The target is the bacillithiol system redox-active protein YtxJ from a Planctomycetota bacterium. The site of interest joins the end of a helix, the loop after it and a nearby strand, and the binder is a nanobody (VHH) of 120 residues.

Target sequence: MPRSRAAAKLRGMTTRRITTKHEYEASFQAPLFLLFKHSPTCPISARAFREYEIFAAAHADVPTAWVHVIDERPLARDASARTGVEHQSPQALLLAHGKAVWNASHDAISRTSLAAACGAQRS

Starting nanobody: DVQLVESGGGLVQPGGSLRLSCAASGDTISNYLLGWYRQAPGKQRELVATINPEGITYYADSVKGRFTISRDNAKNTVYLQMNSLRPEDTAVYYCNARWLREGEPALDYWGQGTLVTVSS

Backbone model:
């Protein structure tokens, strides 16, 4: 629950945006990583992103970041080529040791579905 | 369930060519992400190439331009054409099939591997 500027600022830091190739490559090196593809000016993407933000705030133990599908288009498209998951926007990719083990797009992205997917990988 | 059996491995001289085959049974492969991975002695298994149901391919940088993955859905088979082979390509090569259904955990199947040795 955001109640002040400081709280909102800390919340924004938990859903970090990938803007460099180095940050992008790091997501594929982790044992588990939730990669989110986001288009901030699209209402469907905005709704899914709110669900993602709620999930991320409640699950600080899950490494995650998002990529802007327009401004970082080469990275967003490479993620699809590398994982074999057809590009969608919005899209969530759950990566385990660099391989997509779960994916969802559009209305299938929710705090509940993200939590279930991450829980299945940790059990 | 999908069973995968690799074949076509062997000893080849540097600069030579080899074609690996992977025959699938238990299900049709048309909707699977198919791939080849390799593991050299003392190293971790690494991705070599993948091909998705639509035929879009991805290659590791170390093999681009030399290796070609292909699929023949009618024969339920995936191939790896390996050209301009180098000693560092020596490894056991594994076939992989992955089912990536949206909203569900991926299904993942592996073959037992076929040895490729590149040596004079």
């Amino acid at each position: 629950m955001p109640r002040s500027r400081a709280a909102a600022k800390l919340r924004g830091m938990t859903t970090r945006r990938i803007t460099t190739k180095h940050e992008y490559e790091a997501s594929f090196q982790a044992p588990l990583f939730l990669l989110f593809k986001h288009s901030p000016t699209c209402p469907i993407s905005a709704r899914a992103f709110r669900e993602y933000e709620i999930f991320a705030a409640a699950h600080a133990d899950v490494p995650t970041a998002w990529v802007h599908v327009i401004d970082e288009r080469p990275l967003a498209r490479d993620a699809s080529a590398r994982t074999g998951v057809e590009h969608q926007s919005p899209q969530a990719l759950l990566l385990a040791h660099g391989k997509a083990v779960w994916n969802a797009s559009h209305d299938a992205i929710s705090r509940t579905s993200l939590a279930a997917a991450c829980g299945a990988q940790r059990s | 369930d999908v069973q995968l059996v690799e074949s076509g491995g062997g000893l080849v001289q540097p600069g030579g060519s080899l074609r690996l085959s992977c025959a699938a049974s238990g299900d049709t492969i048309s909707n699977y992400l198919l791939g080849w991975y390799r593991q050299a002695p003392g190293k971790q298994r690494e991705l070599v190439a993948t091909i998705n149901p639509e035929g879009i391919t991805y290659y590791a940088d170390s093999v681009k331009g030399r290796f070609t993955i292909s699929r023949d859905n009618a024969k339920n088979t995936v191939y790896l054409q390996m050209n301009s082979l180098r000693p560092e390509d020596t490894a056991v090569y594994y076939c992989n099939a992955r089912w990536l259904r949206e909203g569900e955990p991926a299904l993942d199947y592996w073959g037992q591997g076929t040895l490729v040795t590149v040596s004079s």

Residues are numbered sequentially along each chain, not by an antibody scheme. All structures and effects on binding are computed estimates, untested by experiment.

At the start, the nanobody's CDR2 lies against the target helix at Ala81 and Arg82, CDR1 meets the target loop at Gly84, and CDR3 follows the target strand from Lys99 to Ser105. Each candidate makes substitutions in the current lead, the best nanobody so far.

## Candidate 1: L33F and Y58W

Leu33 in CDR1 rests on target Gly84, and Tyr58 in CDR2 lies against target Ala81 and Arg82. In the L33F/Y58W variant, predicted recognition of the target improves over the start, and it becomes the current lead.

Phe33 spans target Arg82, Thr83 and Gly84, while Trp58 keeps the helix packing and adds a hydrogen bond to target Asp78. Elsewhere, binder Tyr37 meets target Lys99, binder Thr50 hydrogen-bonds to the backbone of target Ala81, and binder Asp61 forms a salt bridge with target Lys21, although binder Gly103 loses its bond to target Trp102. The larger rings probably cover the helix end more fully, but their contributions cannot be separated.

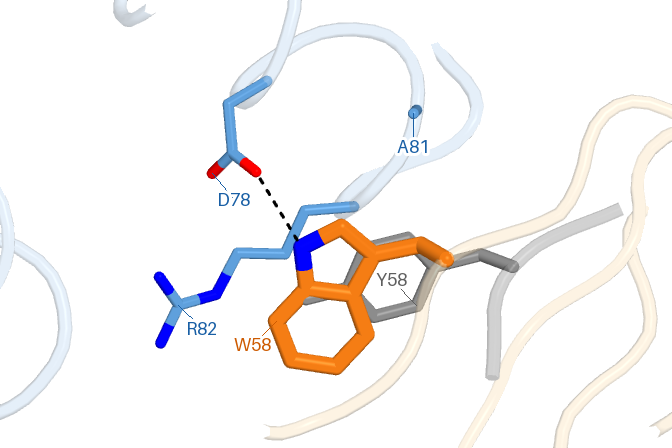
Y58W beside target Asp78, Ala81 and Arg82, with the old side chain gray, the new one orange and target residues blue. In every panel, a dashed line is a polar contact in that particular model; the text follows the consensus of the predictions, so the two can differ.

## Candidate 2: I56L and R98K

Ile56 in CDR2 grazes target Ala81, and Arg98 in CDR3 hydrogen-bonds to the backbone of target Ala100. Relative to the current lead, I56L/R98K is predicted to bind far worse and is set aside.

Leu56 remains peripheral, and Lys98 only brushes target Thr83, Lys99 and Ala100. Lysine may keep the cost of a positive charge near target Lys99 without arginine's compensating bond.

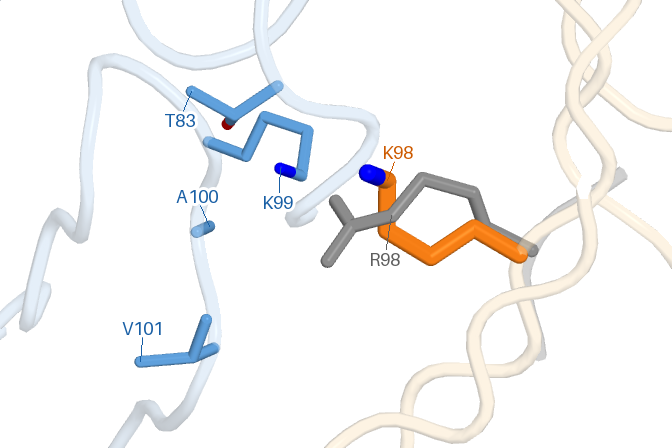
R98K with target Thr83, Lys99, Ala100 and Val101.

## Candidate 3: P53S, W58Y and W99L

Trp58 bonds to target Asp78, whereas Pro53 in CDR2 and Trp99 in CDR3 have no lasting target contact. Together, P53S, W58Y and W99L are predicted to weaken binding, so the lead stands.

Ser53 and Leu99 also make no lasting contact. Tyr58 keeps the helix packing but lacks the bond, and binder Phe33 slips off target Arg82, although binder Gly103 regains its bond to target Trp102. A looser hold on the helix is a plausible cause.

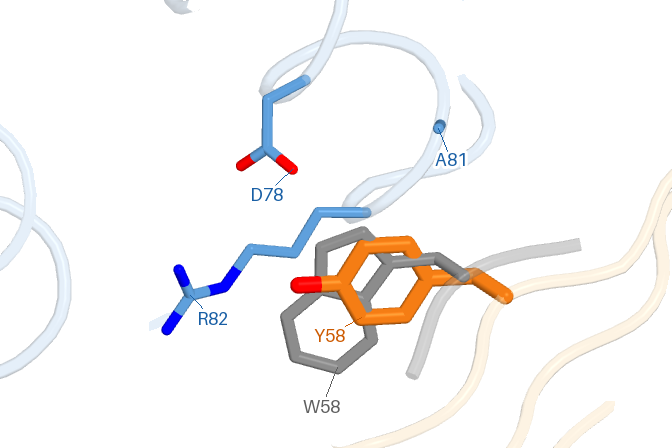
W58Y with target Asp78, Ala81 and Arg82.

## Candidate 4: F33L, E104M and A106M

Phe33 covers target Arg82 through Gly84. In CDR3, Glu104 skims the strand, and Ala106 sits against target Val101, their backbones hydrogen-bonded. In the F33L/E104M/A106M variant, predicted recognition is far poorer than in the current lead.

The model finds no reliable placement, so there are no new contacts to read. Leucine may cover less of the helix end, and methionine at 106 may crowd the paired backbones.

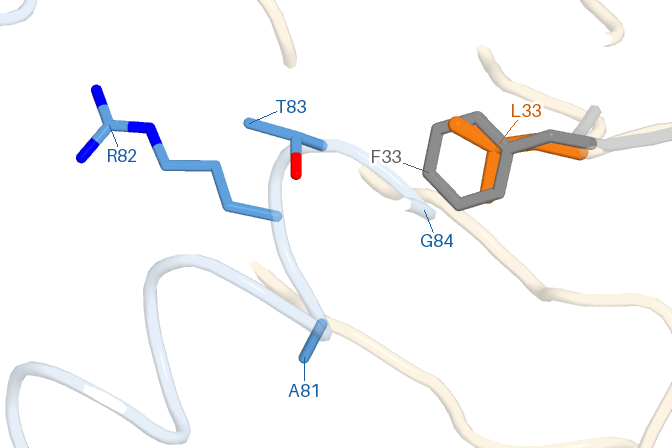
F33L with target Ala81 through Gly84.

## Candidate 5: R98M and L100H

Arg98 bonds to the backbone of target Ala100, and Leu100, also in CDR3, leans on target Gly84. Relative to the current lead, R98M/L100H is predicted to bind better, and both substitutions are carried forward.

Met98 lies along target Lys99, which gains hydrogen bonds from binder Tyr37 and Asn96. His100 bonds to the backbone of target Thr83 and nestles against target Gly84, Val85 and Ala100. Binder Gly103 recovers its bond to target Trp102. Removing a positive charge probably makes the target lysine easier to enclose, while histidine offers both a flat ring and polar nitrogens. Either or both could explain the gain.

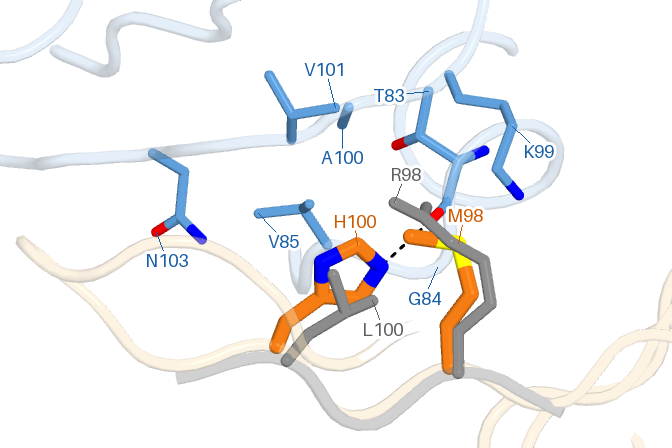
L100H and R98M with target residues including Thr83, Gly84, Val85, Lys99 and Ala100.

## Candidate 6: T50R, N96H and D108P

Thr50 in CDR2 bonds to the backbone of target Ala81. In CDR3, Asn96 hydrogen-bonds to target Lys99, and Asp108 forms a salt bridge with it. T50R/N96H/D108P greatly weakens predicted binding and is dropped.

No dependable complex emerges. Proline cannot supply the salt bridge and restricts the backbone, while arginine and histidine may be too large for the spaces they inherit.

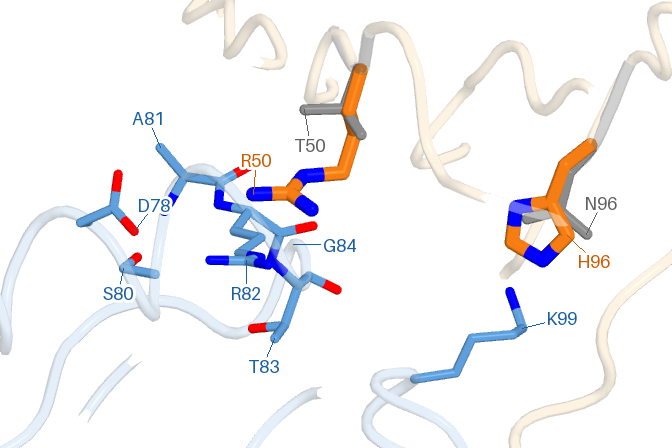
T50R and N96H, laid onto the earlier design's pose, with target residues including Ala81 and Lys99.

## Candidate 7: F33S, M98W and G103R

Phe33 covers the helix end, Met98 flanks target Lys99, and the backbone of Gly103 in CDR3 bonds to target Trp102 and Asn103. In the F33S/M98W/G103R variant, modelled recognition is much poorer than in the current lead.

Ser33 hardly reaches target Gly84, and Trp98 turns to target Thr83. Arg103 keeps the bond to target Asn103 and touches target Ala108, but loses the bond to target Trp102. Binder Tyr37 and Ala106 also lose packing. The new contacts apparently cannot repay these losses.

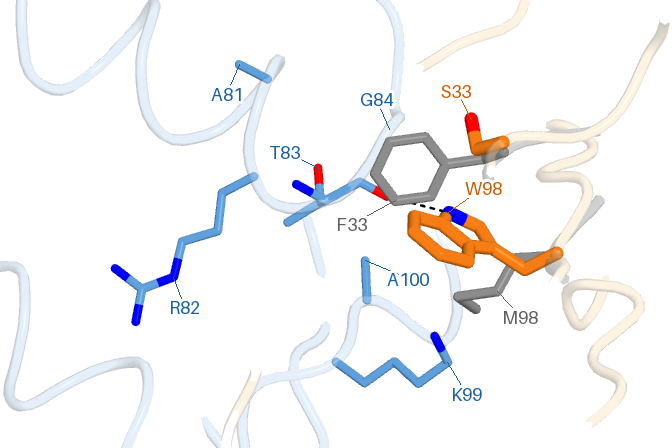
M98W and F33S with target Ala81 through Gly84, Lys99 and Ala100.

## Candidate 8: W58Y and A106M

Trp58 holds the target helix, and Ala106 pairs with target Val101. Relative to the current lead, W58Y/A106M is expected to bind far worse.

The nanobody's position becomes uncertain. Candidate 3 kept a defined interface with Tyr58, whereas both candidates with Met106 lack one, which casts suspicion on bulk at 106.

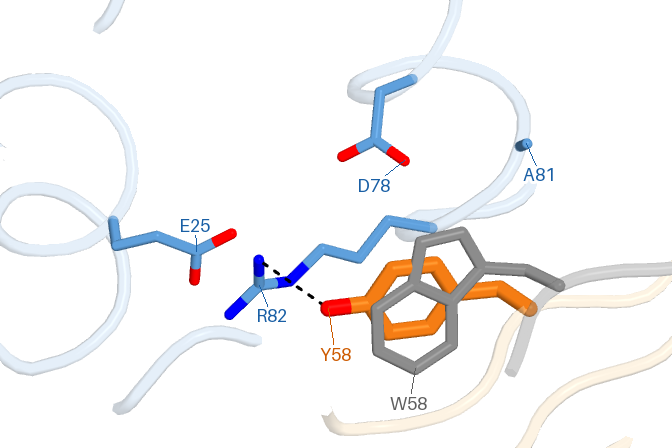
W58Y with target Glu25, Asp78, Ala81 and Arg82.

## Candidate 9: A106W and D108N

Ala106 adjoins target Val101, and Asp108 balances the charge of target Lys99. A106W/D108N is expected to weaken binding sharply, leaving the lead unchanged.

Again, no arrangement is convincing. Tryptophan may obstruct the backbone pairing, and asparagine retains aspartate's shape without its charge.

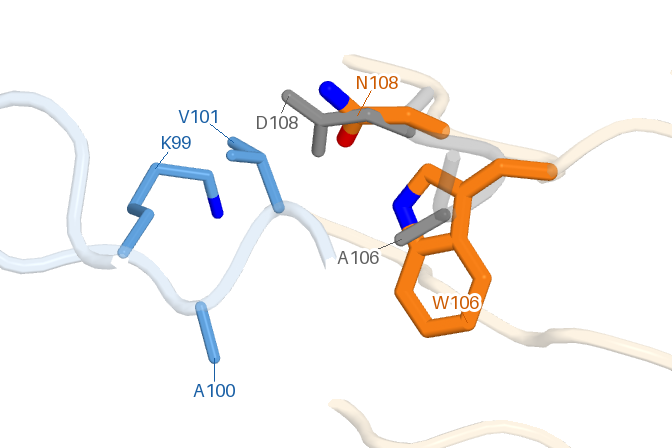
A106W and D108N, laid onto the earlier design's pose, with target Lys99, Ala100 and Val101.

## Candidate 10: E102L and G103L

Glu102 in CDR3 rests on target Ala104 and hydrogen-bonds to the backbone and side chain of target Ser105. Beside it, Gly103 bonds to the strand. In the E102L/G103L variant, computed recognition is far poorer than in the current lead.

The model cannot settle on a binding position. A leucine side chain cannot replace glutamate's hydrogen bonds, and the loop may need glycine's small size or flexibility.

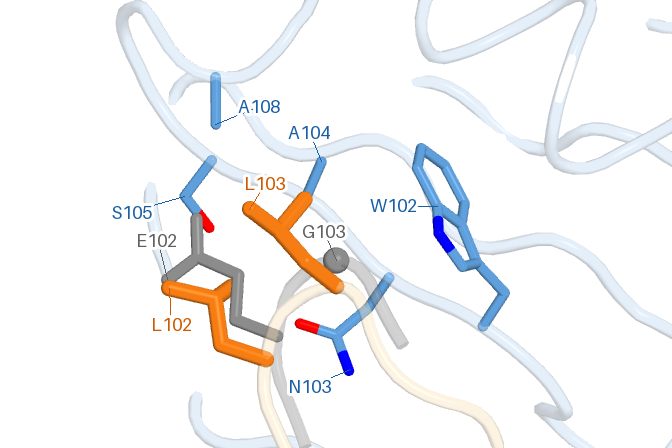
E102L and G103L with target Trp102 through Ser105 and Ala108.

## Candidate 11: H100W and E102D

His100 fits against the target loop, and Glu102 reaches target Ser105. Relative to the current lead, H100W/E102D is predicted to bind much worse.

The nanobody docks differently. Trp100 bonds to the backbone of target Asp71 and contacts target Pro74 and Leu75, while Asp102 meets target Thr20 and Lys21. The move suggests that a bulkier ring, a shorter acid or both fit the original site poorly.

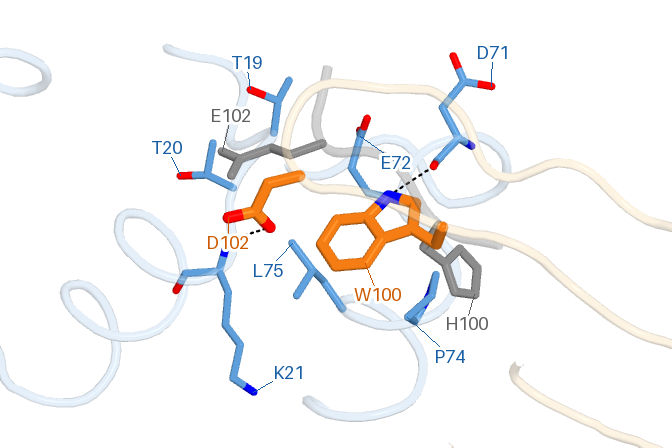
H100W and E102D, with the old binder laid onto the new pose, near target Thr20, Lys21, Asp71, Pro74 and Leu75.

## Candidate 12: W58K and E104I

Trp58 bonds to target Asp78 and covers target Ala81 and Arg82, while Glu104 grazes target Val101 and Trp102. W58K/E104I strongly weakens modelled binding and is not kept.

Lys58 retains the helix contacts and forms a salt bridge with target Asp78, and Ile104 stays marginal. However, binder Thr50 and Asp61 lose their links to target Ala81 and Lys21. The broad ring may help seat neighbouring residues in a way that a flexible lysine cannot, even with a matching charge.

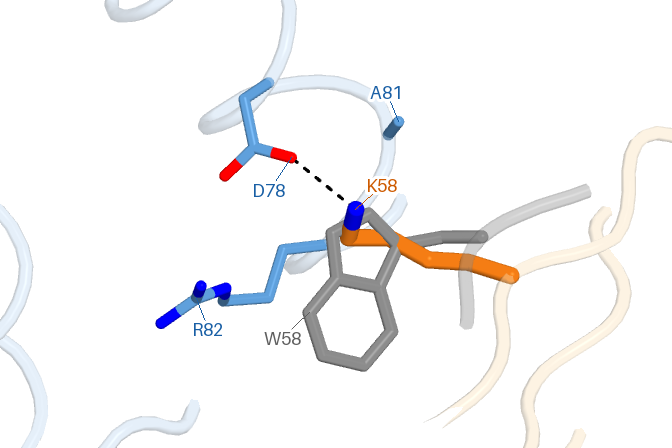
W58K with target Asp78, Ala81 and Arg82.

## Candidate 13: M98E, R101S and E102V

Met98 flanks target Lys99, Arg101 in CDR3 brushes target Asn103, and Glu102 bonds to target Ser105. In the M98E/R101S/E102V variant, predicted recognition falls far below that of the current lead.

There is no trustworthy interface to inspect. Valine cannot make glutamate's side-chain bonds, and a partly buried acid at 98 may be costly despite the nearby lysine.

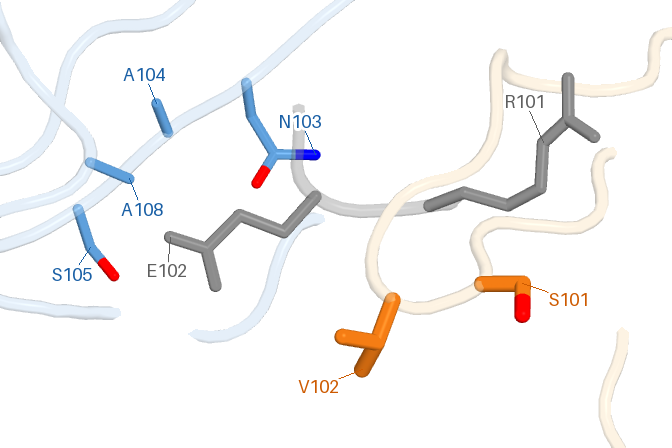
E102V and R101S, laid onto the earlier design's pose, with target Asn103, Ala104, Ser105 and Ala108.

## Candidate 14: W58Y and H100L

Trp58 bonds to target Asp78, and His100 to the backbone of target Thr83. W58Y/H100L restores the starting residues at both positions. Relative to the current lead, it is expected to bind far worse.

Here Tyr58 does bond to target Asp78, yet binder Thr50 and Asp61 lose their polar links. Leu100 touches target Gly84 and Val85 but gives up target Thr83 and Ala100. This suggests that histidine's polarity matters, and that tryptophan contributes shape as well as a hydrogen bond.

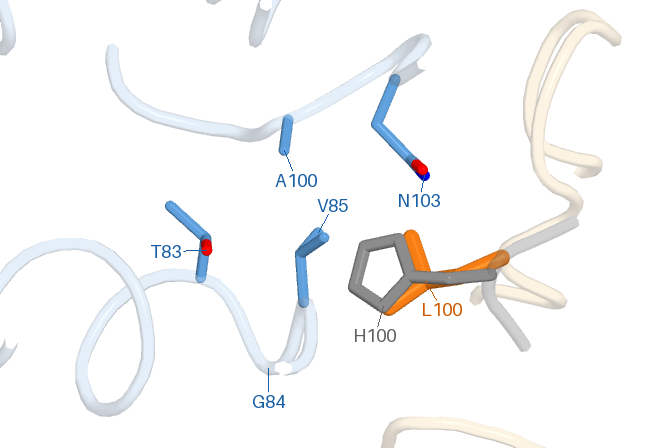
H100L with target Thr83, Gly84, Val85, Ala100 and Asn103.

## Candidate 15: W99R, R101F and E104K

In CDR3, Trp99 has no lasting target contact, Arg101 brushes target Asn103, and Glu104 skims target Val101 and Trp102. W99R/R101F/E104K is predicted to improve binding and becomes the current lead.

Arg99, Phe101 and Lys104 are as peripheral as their predecessors, so their contacts do not explain the gain. A change in loop conformation or overall charge is possible.

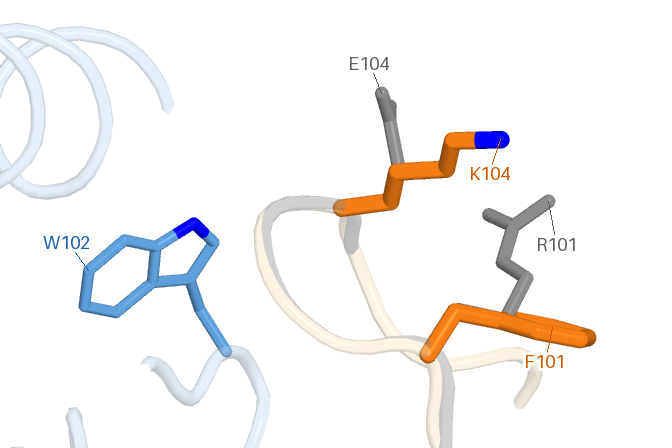
E104K and R101F with target Trp102.

## Candidate 16: H100Y, G103W and P105A

His100 now bonds to the backbones of target Thr83 and Ala100. Gly103 bonds to the strand, and Pro105 lightly touches target Val101 and Trp102. In the H100Y/G103W/P105A variant, expected recognition is far poorer than in the current lead.

Tyr100 preserves histidine's bonds, but Trp103 and Ala105 make no lasting contact. The nanobody shifts, its Glu102 loses part of its hold, and its Tyr37 no longer lies against target Lys99. Bulk at 103 is the likeliest cause, consistent with candidates 7 and 10.

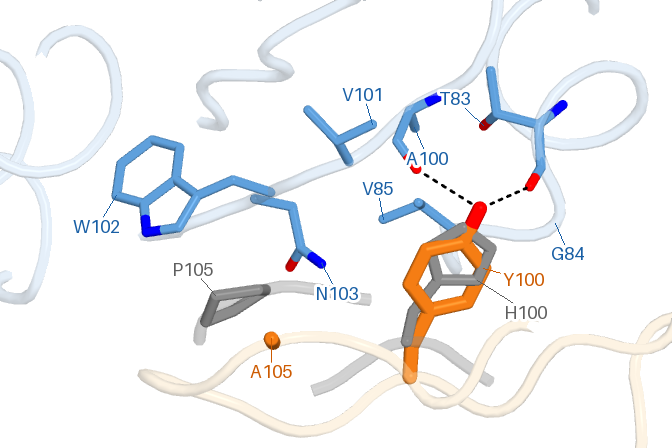
H100Y and P105A with target Thr83 through Val85 and Ala100 through Asn103.

## Candidate 17: F101H and D108L

Phe101 grazes target Asn103, and Asp108 forms the salt bridge with target Lys99. F101H/D108L greatly weakens predicted binding and is discarded.

His101 stays marginal, and Leu108 disengages. Binder Tyr37 and Asn96 lose their hydrogen bonds to target Lys99, and binder Met98 loses its packing there. The aspartate probably holds the lysine where these other residues can reach it.

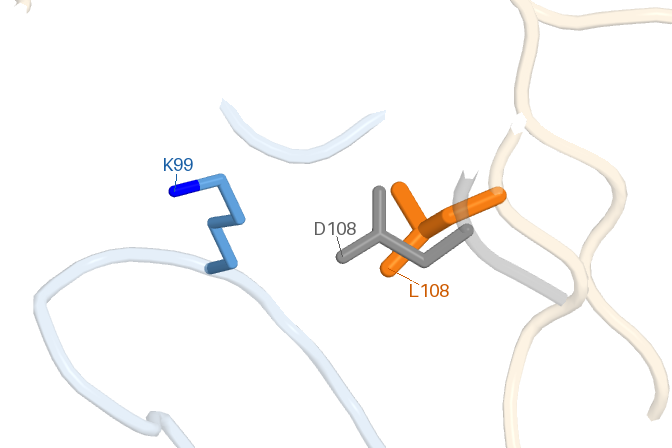
D108L with target Lys99.

## The resulting design

Candidate 15 is the best overall and is predicted to bind far better than the start, with a confidently modelled interface. It carries L33F, Y58W, R98M, W99R, L100H, R101F and E104K.

Final nanobody: DVQLVESGGGLVQPGGSLRLSCAASGDTISNYFLGWYRQAPGKQRELVATINPEGITWYADSVKGRFTISRDNAKNTVYLQMNSLRPEDTAVYYCNAMRHFEGKPALDYWGQGTLVTVSS

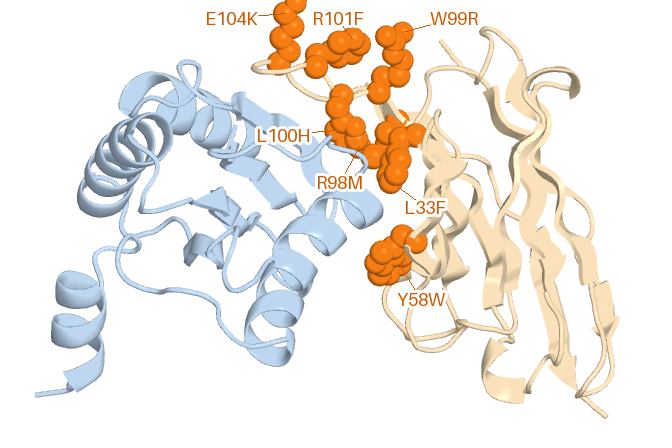
The whole final complex, with the target pale blue, the binder pale orange and side chains that differ from the start as orange spheres.

## What this target wants

Because substitutions always come in groups, preferences at single positions are inferences. At the target helix, the predictions favor broad aromatic side chains, binder Phe33 and Trp58, with polar support from binder Thr50 and Asp61. At the target loop they favor binder His100, a compact ring that can bond to exposed backbone. Around target Lys99 they favor an acid at binder position 108, uncharged Met98, hydrogen bonds from Tyr37 and Asn96, and packing from framework Trp110.

Along the target strand, they favor small binder residues, Gly103 and Ala106, that let the backbones pair, with Glu102 reaching target Ser105. Binder positions 99, 101 and 104 tolerate substantial change. The predictions disfavor bulk at 103 or 106, smaller side chains at 33 or 58, a shorter or nonpolar residue at 102, and loss of the negative charge at 108.